# Mutating an antibody Fv against an HMA domain

The surface covered by this antibody Fv consisted of two helical stretches and their neighbouring loops on an HMA domain-containing protein from Pseudomonadota. It combined small nonpolar side chains, exposed backbone groups and several charged residues.

Target sequence: MVTLNVTGMTCDGCVRSVERIIKAQDPDAQVKVDLGSGRVEANTSAQPAALVEAIEAAGFGATPVA

Starting Fv: VH: QVQLQQSGPRLVRPSQTLSLTCAISGDSITSGKNYWSWIRQSPSRGLEWLGRTLFGYSPINEYAVSVKSRITVNPDTSRNQFTLQLNSVTPEDTALYYCARSNIKDEGNPFEYWGQGTLVTVSS VL: QSALTQPASVSGSPGQSITISCTGTSSDVRGYKDFTWYQQHPDKAPKVLLYYVNKRPSGVSSRFSGSKSGNTASLTISGLQAEDQADYHCSSEASDEAYVFGGGTKLTVL

Structure prediction before any mutation:
Amino acid sequence: MVTLNVTGMTCDGCVRSVERIIKAQDPDAQVKVDLGSGRVEANTSAQPAALVEAIEAAGFGATPVA
Amino acid sequence: QVQLQQSGPRLVRPSQTLSLTCAISGDSITSGKNYWSWIRQSPSRGLEWLGRTLFGYSPINEYAVSVKSRITVNPDTSRNQFTLQLNSVTPEDTALYYCARSNIKDEGNPFEYWGQGTLVTVSS
Amino acid sequence: QSALTQPASVSGSPGQSITISCTGTSSDVRGYKDFTWYQQHPDKAPKVLLYYVNKRPSGVSSRFSGSKSGNTASLTISGLQAEDQADYHCSSEASDEAYVFGGGTKLTVL
Repeated sequence: MVTLNVTGMTCDGCVRSVERIIKAQDPDAQVKVDLGSGRVEANTSAQPAALVEAIEAAGFGATPVA
Repeated sequence: QVQLQQSGPRLVRPSQTLSLTCAISGDSITSGKNYWSWIRQSPSRGLEWLGRTLFGYSPINEYAVSVKSRITVNPDTSRNQFTLQLNSVTPEDTALYYCARSNIKDEGNPFEYWGQGTLVTVSS
Repeated sequence: QSALTQPASVSGSPGQSITISCTGTSSDVRGYKDFTWYQQHPDKAPKVLLYYVNKRPSGVSSRFSGSKSGNTASLTISGLQAEDQADYHCSSEASDEAYVFGGGTKLTVL
């Protein structure tokens, strides 16, 4: 389980884009996004650093939650 | 400056595979920042989005329901390009084909850059 | 069949305002929220006029404006000019497809 705080998501389309980015790292990931809080939870084998890098490359902000 | 340059055959016979290539300059397909799409236009159906790819460790491809069983869109990172393959074409696939880029973060993902278009005729 | 319906043609005189509609016919969960408008001159690729209903890219005249009510988006062109004679396309996302386009509207400037 990886939990991230993601900034820059302003609409439902942005939520879908973040979900696609995570699945591009791990196609088996199960992703839950809360648009209002920016909280993203992923059941994934992908490393948190790889997810952060991919999300930031797309222009969003991302920080892991410890 | 971002430019999309298309190449591929103008005539394809029914039942064959239509293959088109879109070469990208001024941007990188591996950045992970953009969707790379194929869109076609015909007088009878207007504009039709066909599919897109998003580059990543496991690239995400999405396809229109109407062509999903016959279409593949693939990145070619070594040449900074992406391709369209449409199998089992019929005369109904005759259209002007465009490649296009949209930014994954932009609301609604507008197609801000388009290739020059390739008119493909499917006939015997 | 297109899930987005546009009038086939509209016309107006220079200096007038005209409006082109784009109406979604699907009742999916997400609805039609992120409407985009494209202008297409003959033998040219489409060009973005508005996205996310009413956002205007750099370089697009403020004469182009957009609005939405329910499943209907509207493109309004004020101060109509001869160069506005073109085809206009709307697009949006649907829940089961990434994008759908409307059938297009031919604008004639009289």

Residues are numbered sequentially along each chain, without an antibody numbering scheme. Every structure and binding effect described here was predicted by computation, and none was measured.

In the starting model, the heavy chain lay along the target helix bearing Ser17, Arg20 and Ala24 and reached across to target Ala57 through Phe60. The light chain met target Cys11, Asp12 and Arg16. Each variant was made from, and compared with, the best design so far, called the baseline.

## 1. Heavy-chain K105M

The K105M mutation in CDR-H3 underperformed the starting design in silico. Heavy-chain Lys105 had rested against target Gly59 and Phe60 and hydrogen-bonded to the Gly59 backbone. Methionine is similarly long but cannot donate that bond, a possible reason why the variant had no reliable pose.

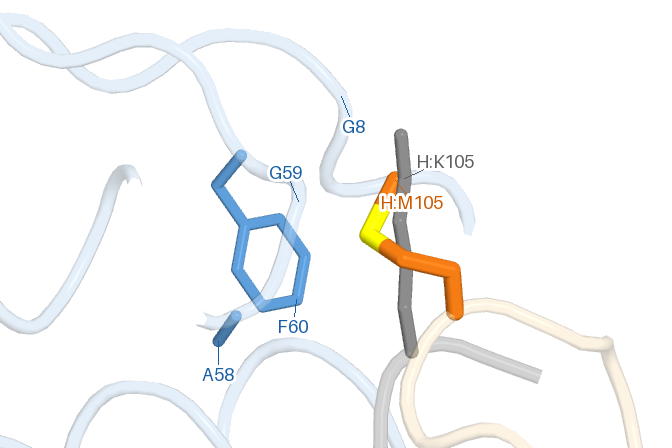
Heavy-chain K105M is shown with the old side chain in gray, the new one in orange, and target Gly8, Ala58, Gly59 and Phe60 in blue. The close-ups each come from a single predicted structure, whose polar contacts are dashed; the text goes by what most predictions agree on, which may be fewer bonds.

## 2. Light-chain E93H

With E93H in CDR-L3, the Fv outperformed the starting design in silico and became the baseline. Light-chain Glu93 had formed a salt bridge with target Arg16. Histidine stayed against that arginine and hydrogen-bonded to it, while light-chain Asp96 gained a salt bridge to it. The benefit may have come from this sharing of Arg16 between two partners.

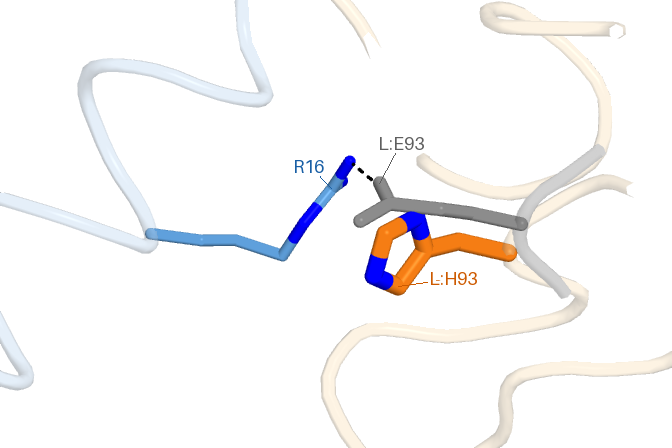
Light-chain E93H is shown beside target Arg16.

## 3. Heavy-chain S31T/Y57H

Combining S31T in CDR-H1 with Y57H in CDR-H2 gave a variant that greatly underperformed in silico. Heavy-chain Ser31 had only grazed target Ala57, whereas heavy-chain Tyr57 had leaned on target Gln25 and made a backbone-to-backbone hydrogen bond with target Ala24. The smaller ring may have unsettled that arrangement, but the new pose was uncertain and neither mutation was tested alone.

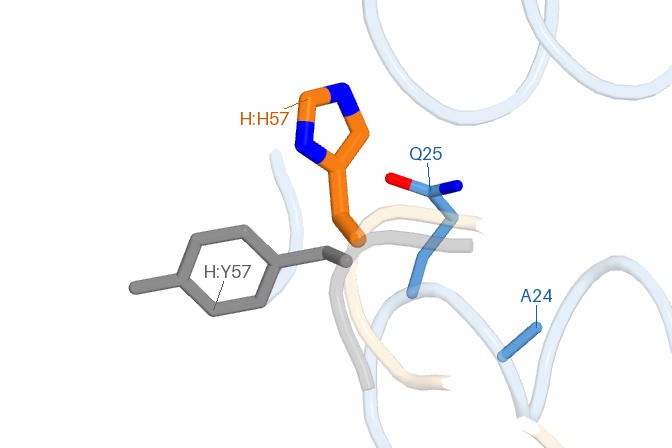
Heavy-chain Y57H is overlaid on the earlier pose, near target Ala24 and Gln25.

## 4. Light-chain D34W

The CDR-L1 mutation D34W underperformed the baseline by a wide margin in silico. Light-chain Asp34 had been another salt-bridge partner of target Arg16. Tryptophan removed the charge and added a bulky ring, either of which could explain why the complex was no longer modelled with confidence.

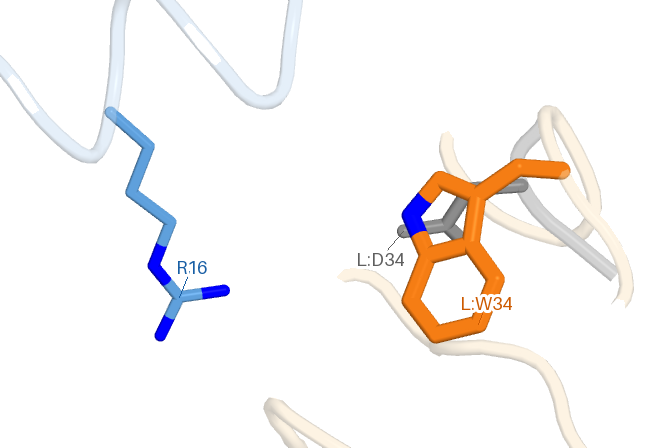
Light-chain D34W is shown next to target Arg16.

## 5. Heavy-chain Y35R/I104L

In silico, Y35R/I104L, spanning CDR-H1 and CDR-H3, underperformed severely. Heavy-chain Tyr35 and the backbone of heavy-chain Ile104 had both hydrogen-bonded to target Ser17, and the isoleucine had nestled among target Ser17, Ile21 and Ala58. No dependable pose emerged. The new arginine may have been repelled by target Arg16 and Arg20, or leucine's different branching may have fitted poorly.

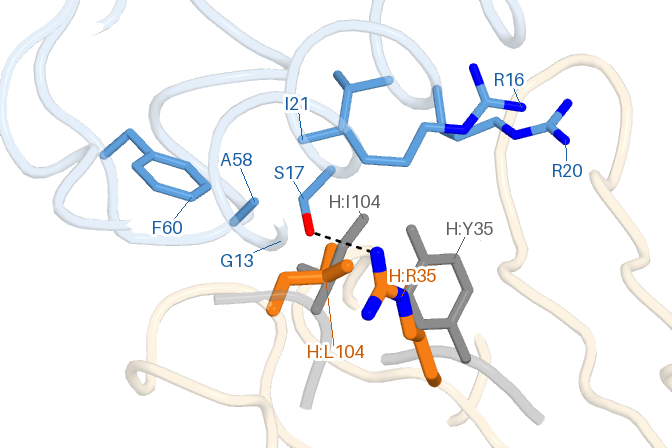
Heavy-chain Y35R/I104L is shown with target residues including Arg16, Ser17, Arg20, Ile21 and Ala58.

## 6. Heavy-chain K33V

The K33V variant, altered in CDR-H1, strongly underperformed in silico. Heavy-chain Lys33 had lain against target Ala57. Short, branched valine lacks both the reach and the charge of lysine, but its placement was too uncertain to show which loss mattered.

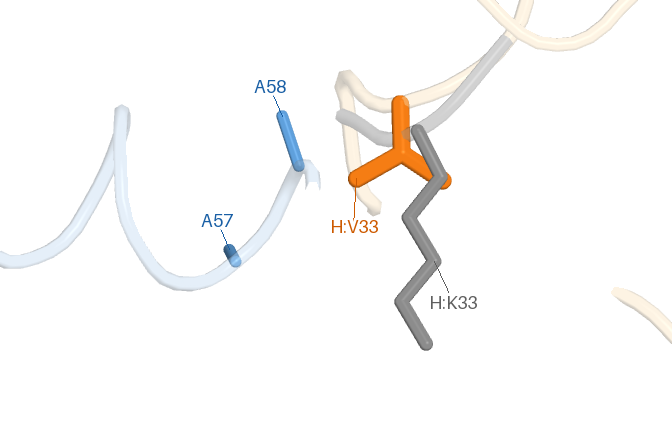
Heavy-chain K33V is shown beside target Ala57 and Ala58.

## 7. Heavy-chain G56F

Placing G56F in CDR-H2 caused the Fv to underperform heavily in silico. Heavy-chain Gly56 had made only glancing contact with target Ala24 and Gln25, and the variant could not be positioned reliably. Glycine takes little room and permits unusual backbone angles, so phenylalanine may have crowded the interface or distorted the loop.

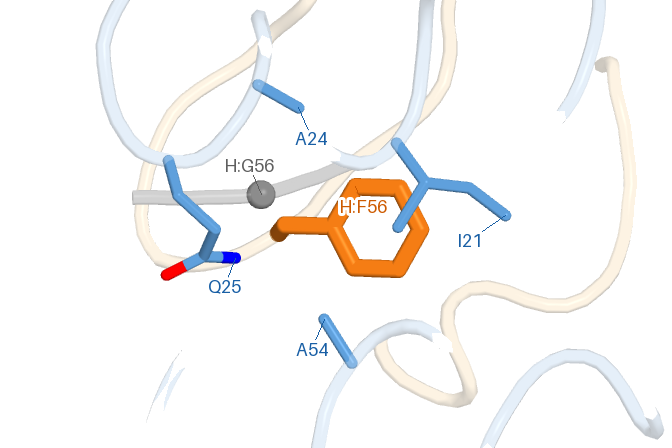
Heavy-chain G56F is overlaid on the earlier pose, with target Ile21, Ala24, Gln25 and Ala54.

## 8. Heavy-chain G56Q/light-chain H93E

Heavy-chain G56Q together with the light-chain reversion H93E also greatly underperformed in silico. The variant replaced the glycine near target Ala24 and the histidine that had hydrogen-bonded to target Arg16, and its own contacts remained unresolved. The result was consistent with a preference for glycine, but Glu93 had already fared worse than His93, so glutamine could not be blamed alone.

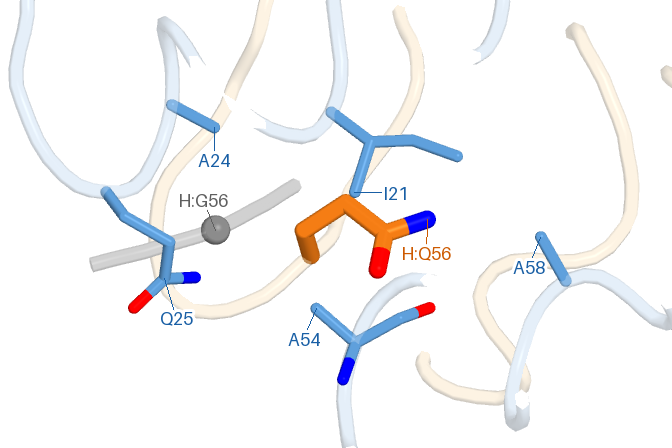
Heavy-chain G56Q is shown among target Ile21, Ala24, Gln25, Ala54 and Ala58.

## 9. Heavy-chain S58P/light-chain H93E

Pairing heavy-chain S58P with light-chain H93E produced a variant that underperformed in silico. Heavy-chain Ser58, in CDR-H2, had touched target Pro27 and shared a backbone hydrogen bond with target Ala24. Proline restricts the backbone and has no amide hydrogen, so it may have disturbed this pairing. No trustworthy pose was obtained, and losing the histidine at target Arg16 could also have accounted for the decline.

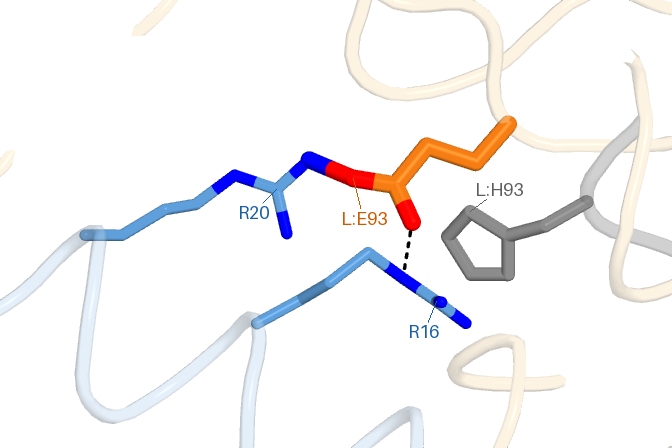
Light-chain H93E is shown with target Arg16 and Arg20.

## 10. Light-chain D96T

The CDR-L3 mutation D96T underperformed sharply in silico. Light-chain Asp96 had formed a salt bridge with target Arg16 and a backbone hydrogen bond to target Arg20, although it sat near the like charge of target Glu19. Neutral threonine gave no clear pose, suggesting that any relief from repulsion did not repay the loss of aspartate.

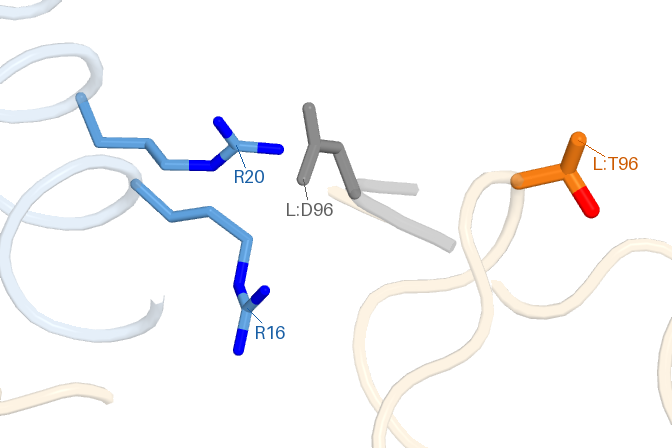
Light-chain D96T is overlaid on the earlier pose, beside target Arg16 and Arg20.

## 11. Heavy-chain Y35F

The Y35F variant outperformed the baseline in silico and was carried forward, retaining light-chain His93. Removing the hydroxyl of heavy-chain Tyr35 eliminated its hydrogen bond to target Ser17, and the phenylalanine ring settled against target Arg20. Aromatic rings associate well with arginine, which may have outweighed the lost bond.

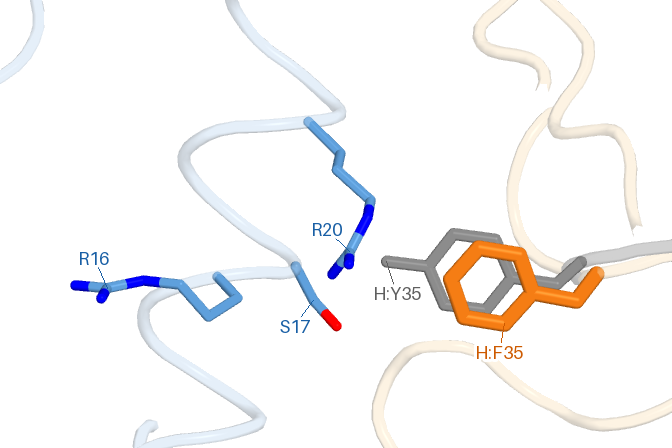
Heavy-chain Y35F is shown with target Arg16, Ser17 and Arg20.

## 12. Heavy-chain S58N

Against the new baseline, S58N underperformed by a large margin in silico. Heavy-chain Ser58 had still been bonded to the backbone of target Ala24 and in contact with target Pro27. The variant's pose was unreliable, but the larger asparagine may have hindered the close approach of the two backbones.

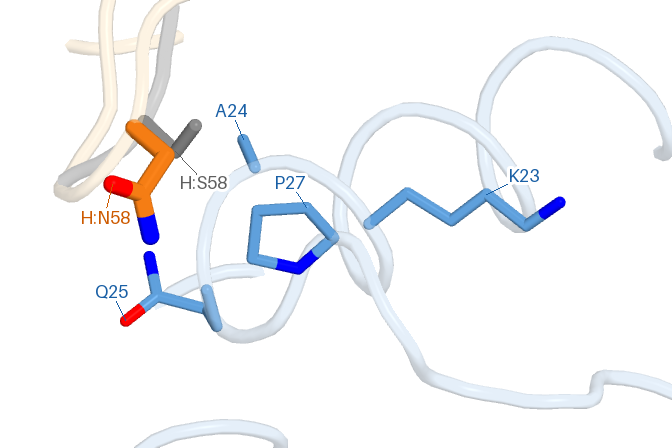
Heavy-chain S58N is shown near target Lys23, Ala24, Gln25 and Pro27.

## 13. Heavy-chain F35Y/I60V

The reversion F35Y, joined by I60V in CDR-H2, greatly outperformed the baseline in silico, and both mutations were kept. Heavy-chain Val60 touched target Arg20, Lys23 and Ala24, as isoleucine had. Restored heavy-chain Tyr35 kept the ring contact with target Arg20 and hydrogen-bonded to both Ser17 and Arg20. Elsewhere in the heavy chain, Lys33 gained a hydrogen bond to the backbone of target Ala57, and Leu54 gained contact with target Ile21.

This design differed from variant 2 only by I60V, so valine appeared to help when tyrosine was present. Its smaller size may have let the heavy chain seat more closely. Valine was never tested alongside Phe35.

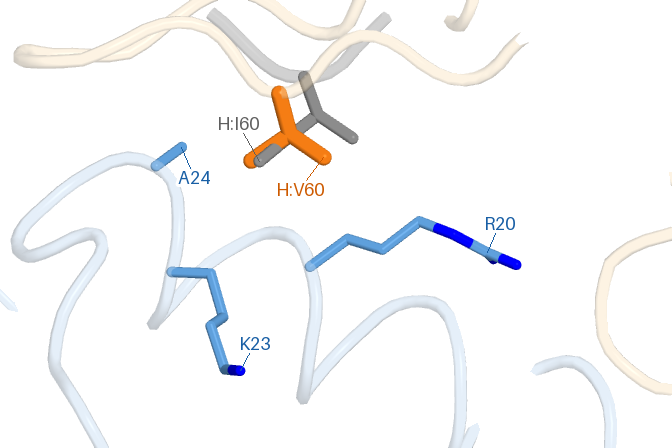
Heavy-chain I60V is shown against target Arg20, Lys23 and Ala24.

## 14. Heavy-chain K33V

Introduced into the updated baseline, K33V again strongly underperformed in silico. Heavy-chain Val33 made contact with target Ala57 and Ala58, but lysine's hydrogen bond to the Ala57 backbone was gone, and heavy-chain Leu54 lost contact with target Ile21. Local nonpolar contact apparently could not replace what the long, polar side chain had supplied.

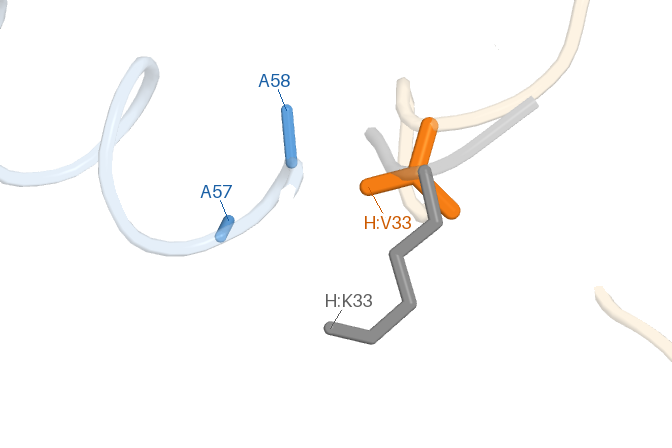
Heavy-chain K33V is shown with target Ala57 and Ala58.

## 15. Light-chain D96Y

With D96Y, the Fv underperformed severely in silico. Light-chain Asp96 had no persistent target contact in this baseline, and tyrosine made none either. Nevertheless, heavy-chain Tyr35 lost its hydrogen bond to target Arg20, heavy-chain Val60 lost contact with that arginine, and light-chain Lys33 lost its salt bridge to target Asp12. Local contacts did not explain the result, though these distant losses suggested a shift in how the Fv sat.

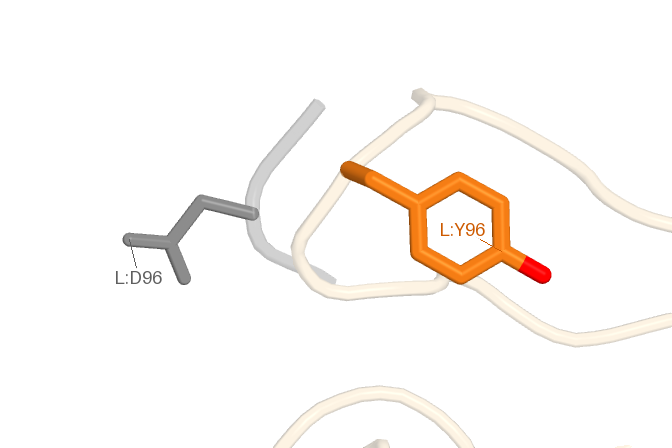
Light-chain D96Y is shown with the old binder overlaid on the new pose and no target residue close enough to draw.

## What the predictions favored

The best design was variant 13, which far outperformed the starting Fv in silico. Because heavy-chain position 35 had returned to tyrosine, its net mutations were heavy-chain I60V and light-chain E93H.

Final Fv: VH: QVQLQQSGPRLVRPSQTLSLTCAISGDSITSGKNYWSWIRQSPSRGLEWLGRTLFGYSPVNEYAVSVKSRITVNPDTSRNQFTLQLNSVTPEDTALYYCARSNIKDEGNPFEYWGQGTLVTVSS VL: QSALTQPASVSGSPGQSITISCTGTSSDVRGYKDFTWYQQHPDKAPKVLLYYVNKRPSGVSSRFSGSKSGNTASLTISGLQAEDQADYHCSSHASDEAYVFGGGTKLTVL

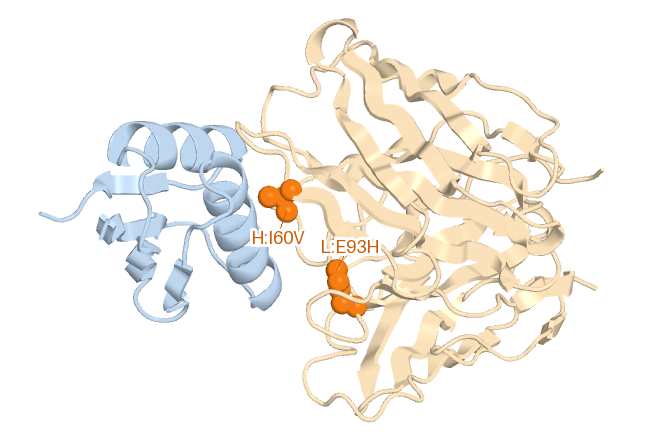
The final complex is shown with the target in pale blue, the binder in pale orange, and side chains that differ from the start as orange spheres.

The heavy chain carried most of this confidently modelled interface. Its Tyr35, Leu54, Val60 and framework Glu62 surrounded target Arg20, with the glutamate supplying a salt bridge. Heavy-chain Ile104 covered target Ser17, Ile21 and Ala58, while heavy-chain Glu107 and light-chain Tyr52 and Lys33 engaged target Thr10 through Asp12.

In the heavy chain, the predictions favored an aromatic ring at 35, best as tyrosine with a compact valine at 60. They also favored lysines at 33 and 105, reaching toward target Ala57 through Phe60, and an unchanged Gly56–Tyr57–Ser58 segment pairing with the backbone of target Ala24. In the light chain, they favored histidine at 93 and aspartates at 34 and 96. All three met target Arg16 in an earlier baseline, although those contacts did not persist in the final model.

The predictions argued against enlarging the small CDR-H2 residues, exchanging those heavy-chain lysines for nonpolar side chains, or removing the light-chain aspartates, even where one had no steady contact with the target.